# Minibinder design review: S24 family peptidase

The target is an S24 family peptidase from Luteibacter.

Target sequence: MGNELHASRASHEQLTELLSPSSQIRRLRVLDDAMRGTICAGDIITVDTGNRDIDSGHCYLVVSEGAVRVRRLSFEGAVLSVNADSPDKTSYPDAIVAAGADDFVVLGRVIDRQGDKGL

Starting binder sequence: LSREERRAARRVAAIDPSAYDFRDERDVRRLRRLLRRLAREIRHPSRATLRAARRTLKELMRRGAPDSVAGDMIDLILVISALLAQ

Structure prediction before any mutation:
């Protein structure tokens, strides 16, 4: 990482919040069960949109087949597996993305999940 | 839906991603201004226009939009997706 300094933006509220310059944190409610087993519908996920490099086996927010989705990405040689964790493969099939595909982009890495199920 | 609100979303949807040179700071600034105008003016565009704008934003991201505009593009993709989920 470049800087461990937490930068708080200056404001007229007399409070300053410091964030890592490389961190662009977003919080999203998940609406489907594509990632069931890991993330359930209704969960809040935290996404680091400043981290778009693919680390195999981790969850990412992506645009895939025209829609925003949460999927687990893994390299299998020269291709990328785009997997739903749900065992319901009829509703949530896995996919393969070839290098240079024009129907896929990574928006950020899922770094946290918050929900009351499984706690 | 005002004519200006419809115009901003149509302008983003009509962007030819190949016409932008991300090495040219003038193109990046022009794109950032357009994206920020869309974020302020997006209200009730048609679903087809929203999908086209999301498609264009996805392609701009795929072509390697620099970090200075990538956050704005991701925010718009997410807002569009939320509107389409209604």

All structures and binding effects described here are predicted by computation, and none is measured.

## 1. R54W

Binder Arg54, in helix 3, hydrogen-bonds to the backbone of target Gly66. With tryptophan, predicted affinity is higher, and this design becomes the current lead. Trp54 rests against target Val63 and Gly66, while binder Ser81 loses contact with target Val68. A less polar side chain probably suits the surface around Val63 better than arginine.

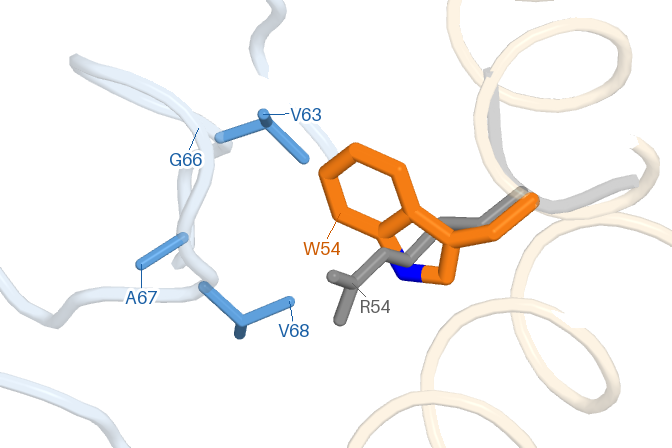
R54W beside target Val63 and Gly66, with the old side chain gray, the new one orange and target residues blue. Only one of the repeated predictions is pictured each time, with dashes for its possible hydrogen bonds; the discussion ignores those that don't recur across predictions.

## 2. D72E

Binder Asp72, in helix 4, has no lasting contact with the target. Lengthening it to glutamate gives higher predicted affinity, so the swap joins R54W in the current lead. Glu72 finds no consistent partner either, and the contacts leave the gain unexplained.

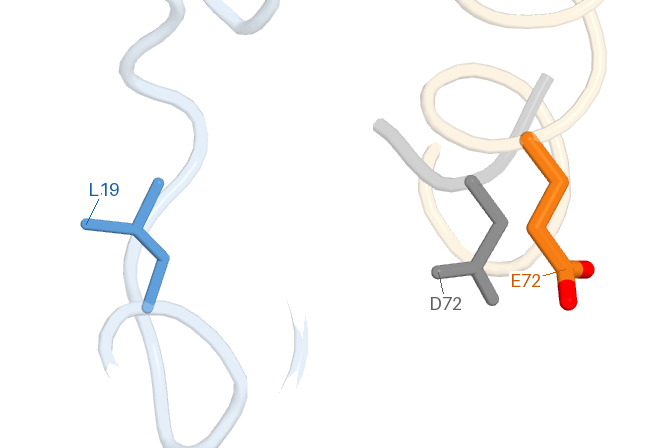
D72E, shown with target Leu19.

## 3. W54R

This design restores arginine in place of binder Trp54, which lies against target Val63 and Gly66. Predicted affinity is much lower, and tryptophan stays. Arg54 recovers its hydrogen bond to Gly66, and binder Ser81 meets target Val68 again. These contacts apparently do not offset placing a charge beside a nonpolar patch.

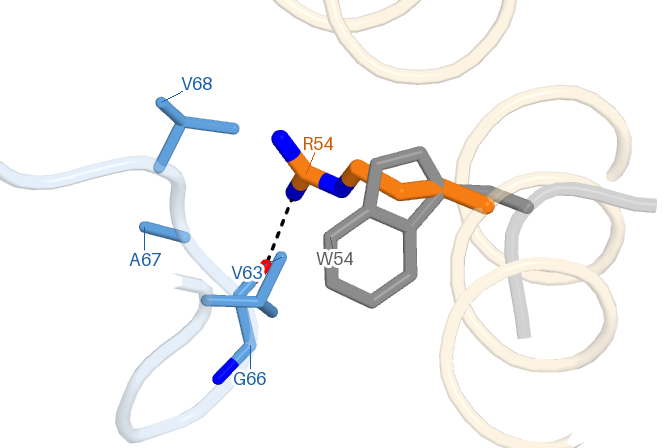
W54R near target Val63 and Gly66.

## 4. A65T

Binder Ala65 sits in a loop and only grazes target Arg52. Threonine lowers predicted affinity and is not kept. The backbone of Thr65 hydrogen-bonds to Arg52, and the binder shifts on the target. A branched side chain may strain the loop by more than the new bond repays.

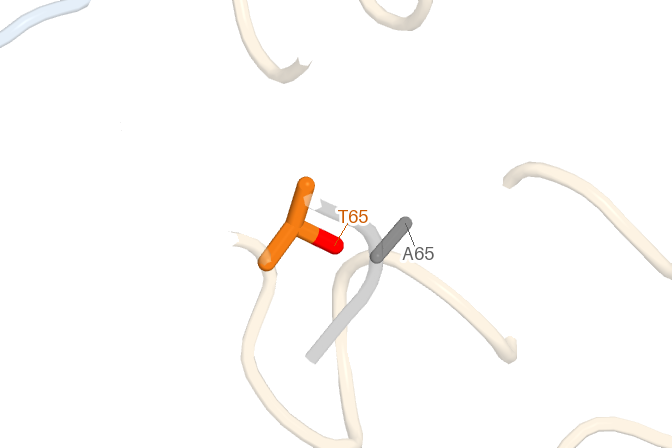
A65T, with no target residue near enough to be drawn.

## 5. R62L

In helix 3, binder Arg62 lies against target Asp102 and Val105. The leucine design has lower predicted affinity than the current lead. Leu62 touches the same pair, but the binder moves and its Lys58 leaves target Val63. Removing a positive charge beside the acidic Asp102 is a plausible cost.

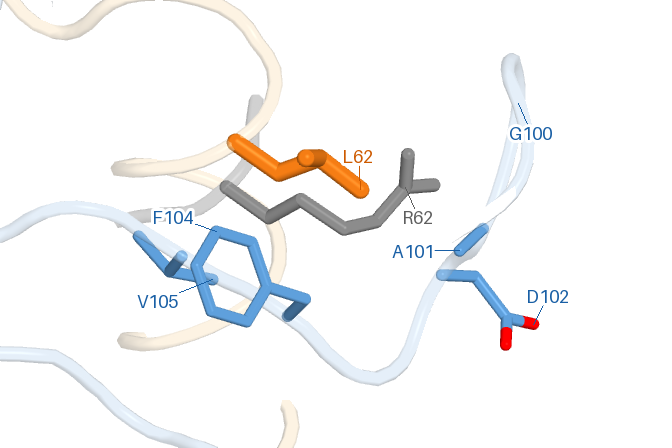
R62L beside target Asp102 and Val105.

## 6. G71N

Binder Gly71, in helix 4, makes only faint contact with target Arg26. Predicted affinity is much higher with asparagine, and the current lead becomes R54W/G71N/D72E.

Asn71 hydrogen-bonds to target Thr49, and the binder settles into an adjusted position. Its Trp54 gains a hydrogen bond to the backbone of target Asp102 and contact with Asp103. Binder Lys58 moves its hydrogen bond from the backbone of target Asp102 to that of Ala101 and leaves Val63, while binder Arg62 parts from Asp102. The gain probably reflects both the new polar anchor and the reseating of helix 3.

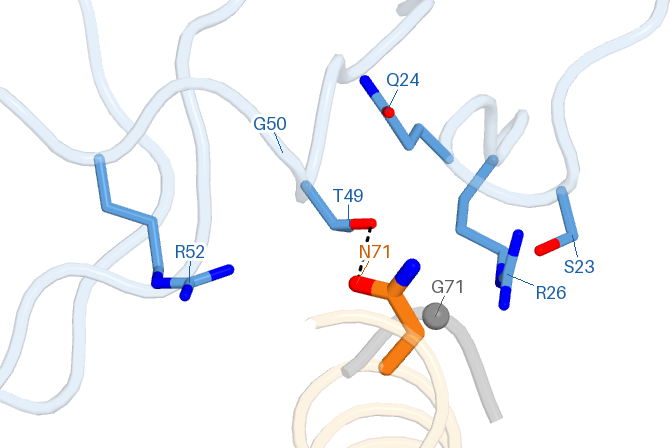
G71N among target Arg26, Thr49 and Arg52.

## 7. L78N

Binder Leu78, in helix 4, makes a hydrophobic contact with target Leu28. Swapping it for asparagine leaves predicted affinity much lower. The binder adopts a different pose, in which Asn78 touches target Val105 and hydrogen-bonds to the backbone of Val106. This suggests that the leucine pair helps fix the binder's orientation, a role a polar amide fills poorly.

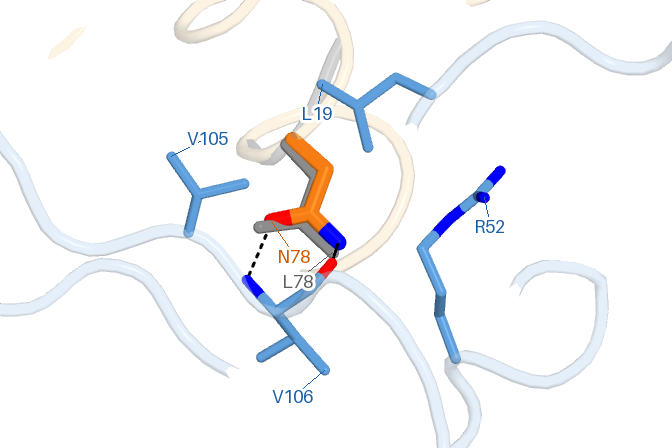
L78N with target Val105 and Val106, the old binder overlaid on the new pose.

## 8. K58F

From helix 3, binder Lys58 hydrogen-bonds to the backbones of target Ala101 and Phe104 and leans on Val105. With phenylalanine, predicted affinity is lower. The ring touches target Val63 and the stretch from Asp102 to Val105, and the binder shifts. Its Met61 trades target Arg52 for Val105, and its Trp54 loses target Asp102 and Asp103. Broader packing seems not to replace the hydrogen bonds donated by lysine's amino group.

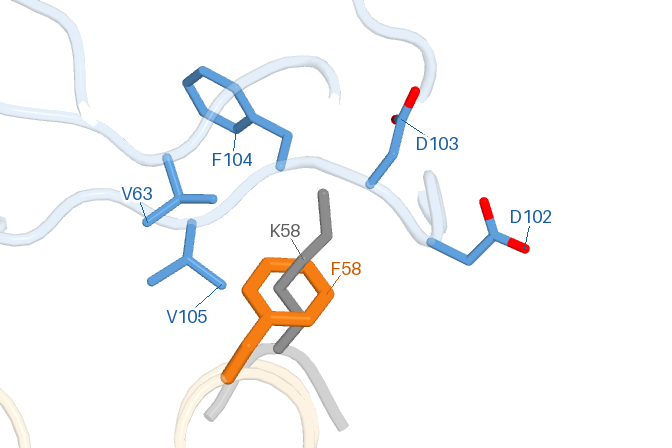
K58F against target Val63, Phe104 and Val105.

## 9. L78F

This design puts phenylalanine in place of binder Leu78, the partner of target Leu28. Predicted affinity comes out much lower. Phe78 still reaches Leu28, but the binder is displaced, and its Trp54 and Lys58 lose their hydrogen bonds to target Asp102 and Ala101, respectively. The ring is probably too bulky to fit without unseating helix 3.

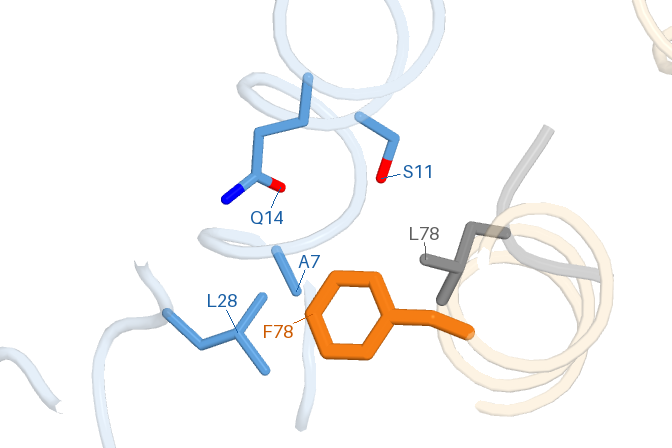
L78F near target Leu28 and Gln14.

## 10. I77F

Binder Ile77, in helix 4, rests on target Leu107. Phenylalanine here gives much lower predicted affinity. Phe77 reaches target Val63 as well as Leu107, but the pose changes and helix 3 loses the bonds from binder Trp54 to target Asp102 and from binder Lys58 to target Ala101. Excess bulk is again the likely cause.

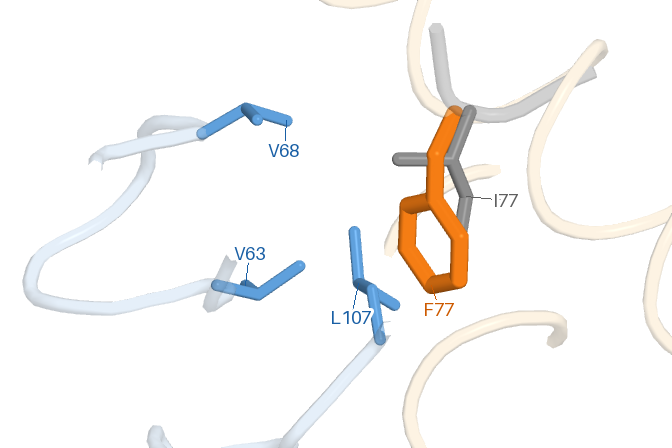
I77F beside target Val63, Val68 and Leu107.

## 11. I77V

The same binder Ile77, against target Leu107, is shortened to valine. Predicted affinity is about the same, and the current lead keeps isoleucine. Val77 only skims target Val63, Val68 and Leu107. As the binder shifts, its Leu78 gains target Leu61 and its Arg47 bonds to the backbone of target Gly66, which may compensate for the looser packing.

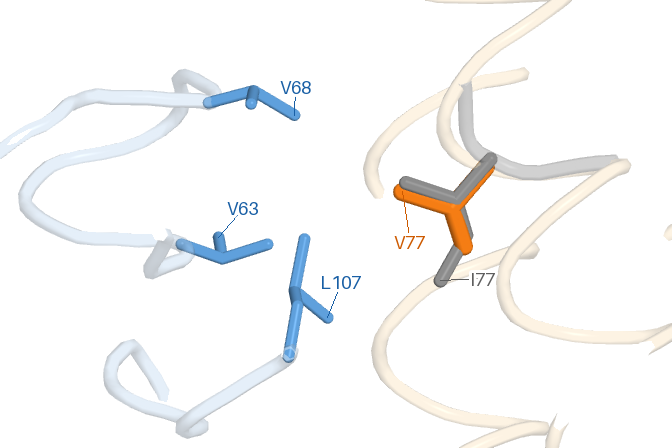
I77V with target Val63, Val68 and Leu107.

## 12. W54A

Binder Trp54 now contacts target Val63, Gly66 and Asp103 and hydrogen-bonds to the backbone of Asp102. Replacing it with alanine leaves predicted affinity essentially unchanged, and the swap is not adopted. In a shifted pose, Ala54 still touches Val63 and Asp103, while binder Leu50 meets target Gly66 and Ala67. The ring appears dispensable here, so the earlier gain from R54W may owe more to removing arginine.

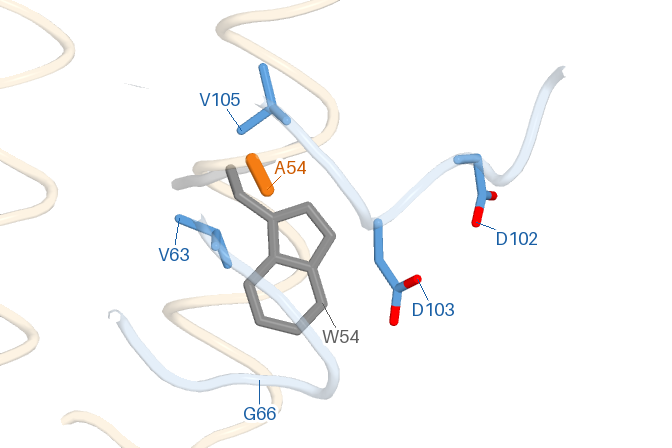
W54A near target Val63, Gly66 and Asp103.

## 13. I74K

Binder Ile74, in helix 4, sits against target Thr49 and Leu107. Predicted affinity is much lower with lysine. The binder cannot be placed reliably on the target, so there are no new contacts to interpret. A charge probably fits poorly where isoleucine supplied close nonpolar packing.

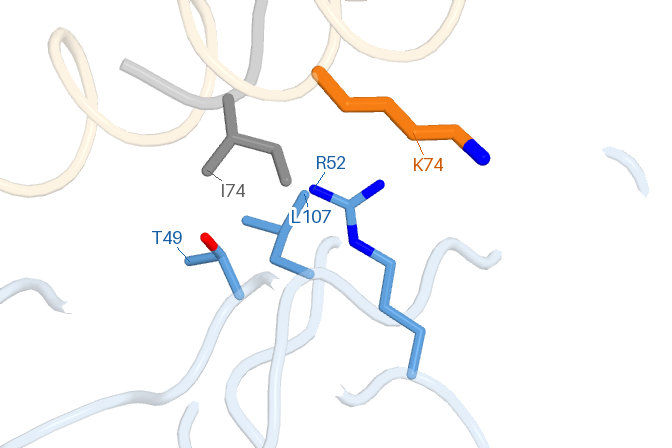
I74K, shown with target Thr49, Arg52 and Leu107.

## 14. R55M

Binder Arg55, in helix 3, forms a salt bridge with target Asp102. The methionine design roughly matches the current lead in predicted affinity, and arginine stays. Met55 lies against Asp102 without pairing charges. The salt bridge seems to add little beyond simple contact, perhaps because water competes for both partners.

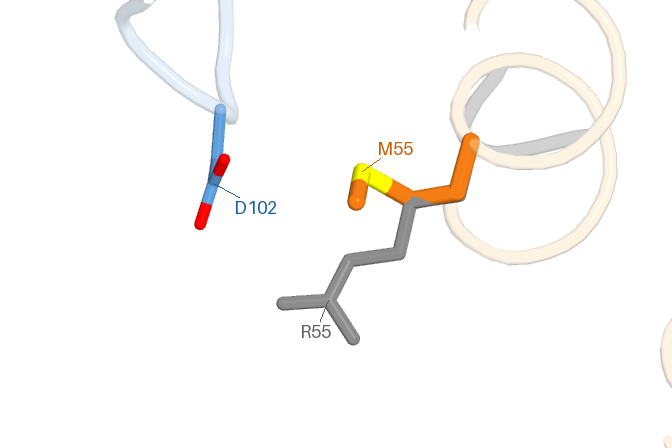
R55M beside target Asp102.

## 15. A70L

Binder Ala70, in helix 4, lightly brushes target Arg52. Predicted affinity holds steady with leucine, which is not carried forward. Leu70 makes equally slight contact, although binder Arg47 gains a bond to the backbone of target Gly66 and binder Met61 reaches target Val105. The larger side chain appears to find no pocket to fill.

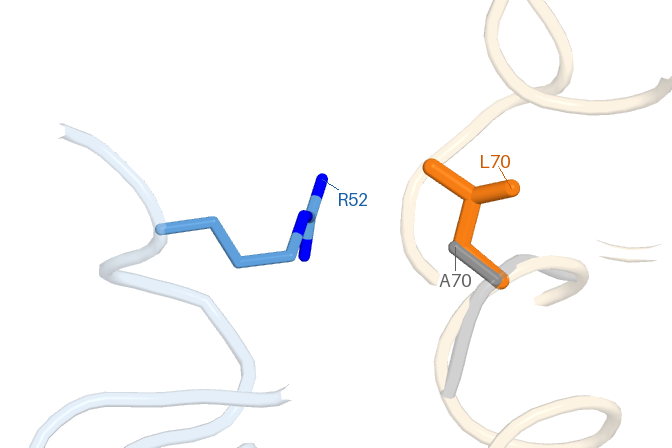
A70L near target Arg52.

## 16. L57K

Binder Leu57, in helix 3, is just within reach of target Val105 and Leu107. Changing it to lysine makes predicted affinity much lower. Lys57 presses on Leu107 and the binder moves, losing hydrogen bonds to the backbones of target Asp102 and Phe104, along with its Met61 contact with target Arg52. A charge beside this hydrophobic patch probably disturbs the seating of the helix.

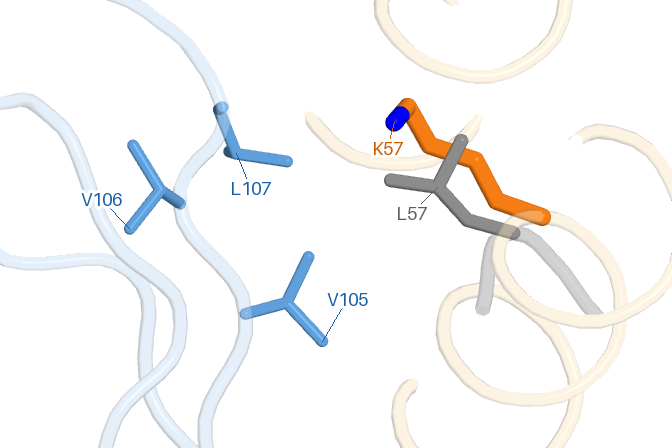
L57K beside target Val105 and Leu107.

## 17. K58S

Serine replaces binder Lys58, which bonds to the backbones of target Ala101 and Phe104 and touches Val105. The result is much lower predicted affinity. Ser58 scarcely reaches target Val63 and Val105, and in the shifted pose binder Trp54 loses target Asp102 and Asp103. Serine seems too short for either lysine's hydrogen bonds or the packing that phenylalanine offers.

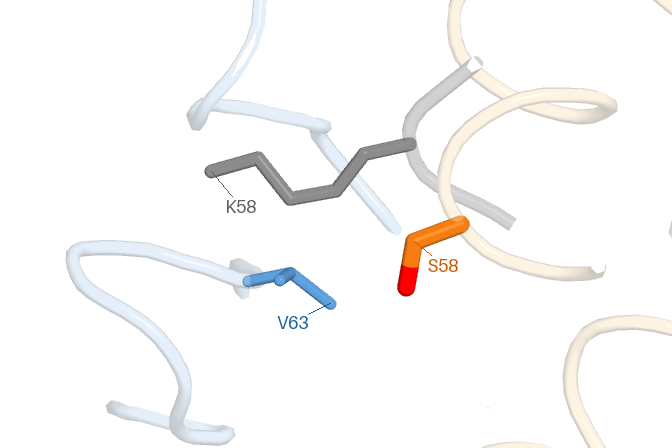
K58S with target Val63.

## 18. D75E

Binder Asp75, in helix 4, lies against target Arg26 and forms a salt bridge with it. Glutamate brings no clear change in predicted affinity, so aspartate remains. Glu75 keeps the salt bridge, and binder Arg47 gains a bond to the backbone of target Gly66. The flexible Arg26 can probably accommodate either acid.

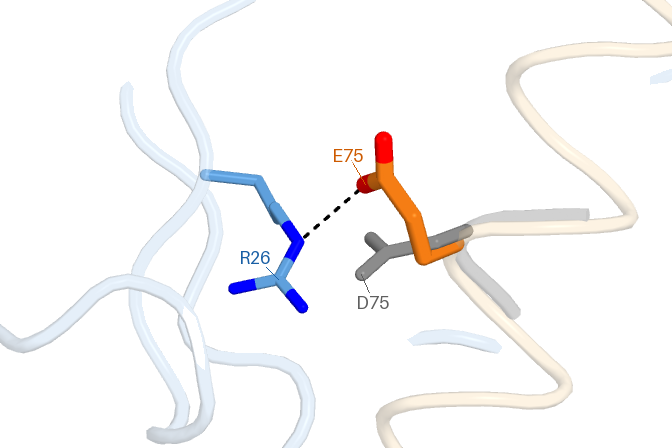
D75E beside target Arg26.

## 19. I74M

This design swaps binder Ile74, in contact with target Thr49 and Leu107, for methionine. Predicted affinity is much lower than for the current lead. Met74 keeps both partners and adds target Arg52, but the binder shifts. Hydrophobicity alone appears insufficient, and the site probably favors isoleucine's compact, branched shape.

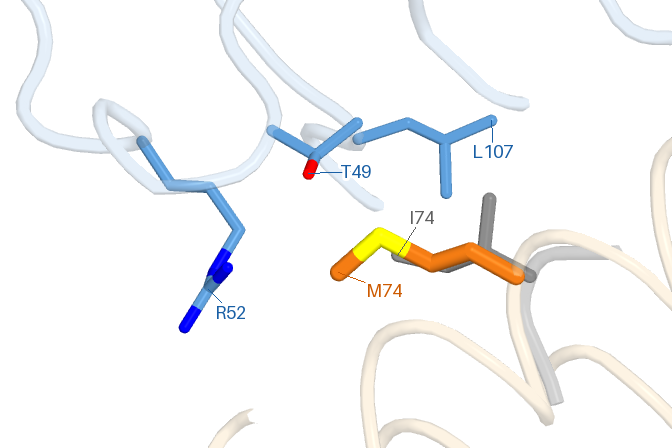
I74M among target Thr49, Arg52 and Leu107.

## What the target wants from a binder

The best design overall is design 6, carrying R54W/G71N/D72E. Its predicted affinity is much higher than the starting binder's, and its interface is modelled with confidence.

Final binder sequence: LSREERRAARRVAAIDPSAYDFRDERDVRRLRRLLRRLAREIRHPSRATLRAAWRTLKELMRRGAPDSVANEMIDLILVISALLAQ

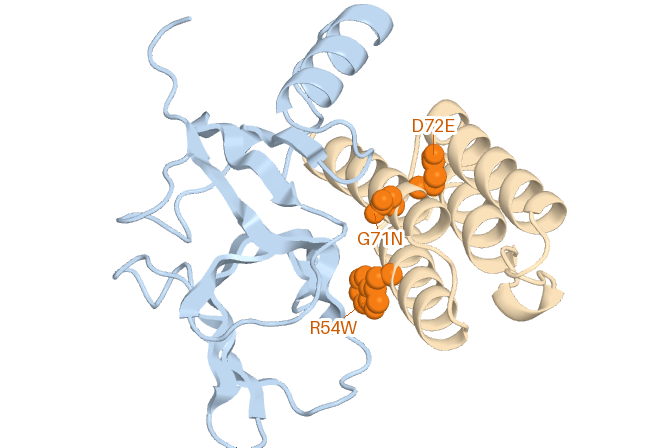
The final complex, with the target pale blue, the binder pale orange and side chains that differ from the start as orange spheres.

On binder helix 4, the predictions favor closely fitted aliphatic side chains: Ile74 against target Thr49 and Leu107, Leu78 against target Leu28, and isoleucine or valine at position 77. Beside these, they favor Asn71 for its hydrogen bond to target Thr49, and accept either acid at position 75 opposite target Arg26. Binder Glu72 is preferred to aspartate for no evident reason. Binder Asp67 and Met61 meet target Arg52, and binder Ser81 meets target Val68, but no swap tests them.

On binder helix 3, the predictions favor Lys58, a long hydrogen-bond donor that reaches the backbones of target Ala101 and Phe104. Binder position 54 does best with a nonpolar residue, either tryptophan or alanine, position 62 prefers arginine to leucine, and position 55 tolerates losing its salt bridge.

The predictions argue against positive charge at binder positions 54, 57 and 74, phenylalanine at 58, 77 and 78, serine at 58, threonine at 65, methionine at 74 and asparagine at 78. Several designs with lower predicted affinity add contacts locally while breaking helix 3's hydrogen bonds to the target backbone, so each swap is best judged across the whole interface.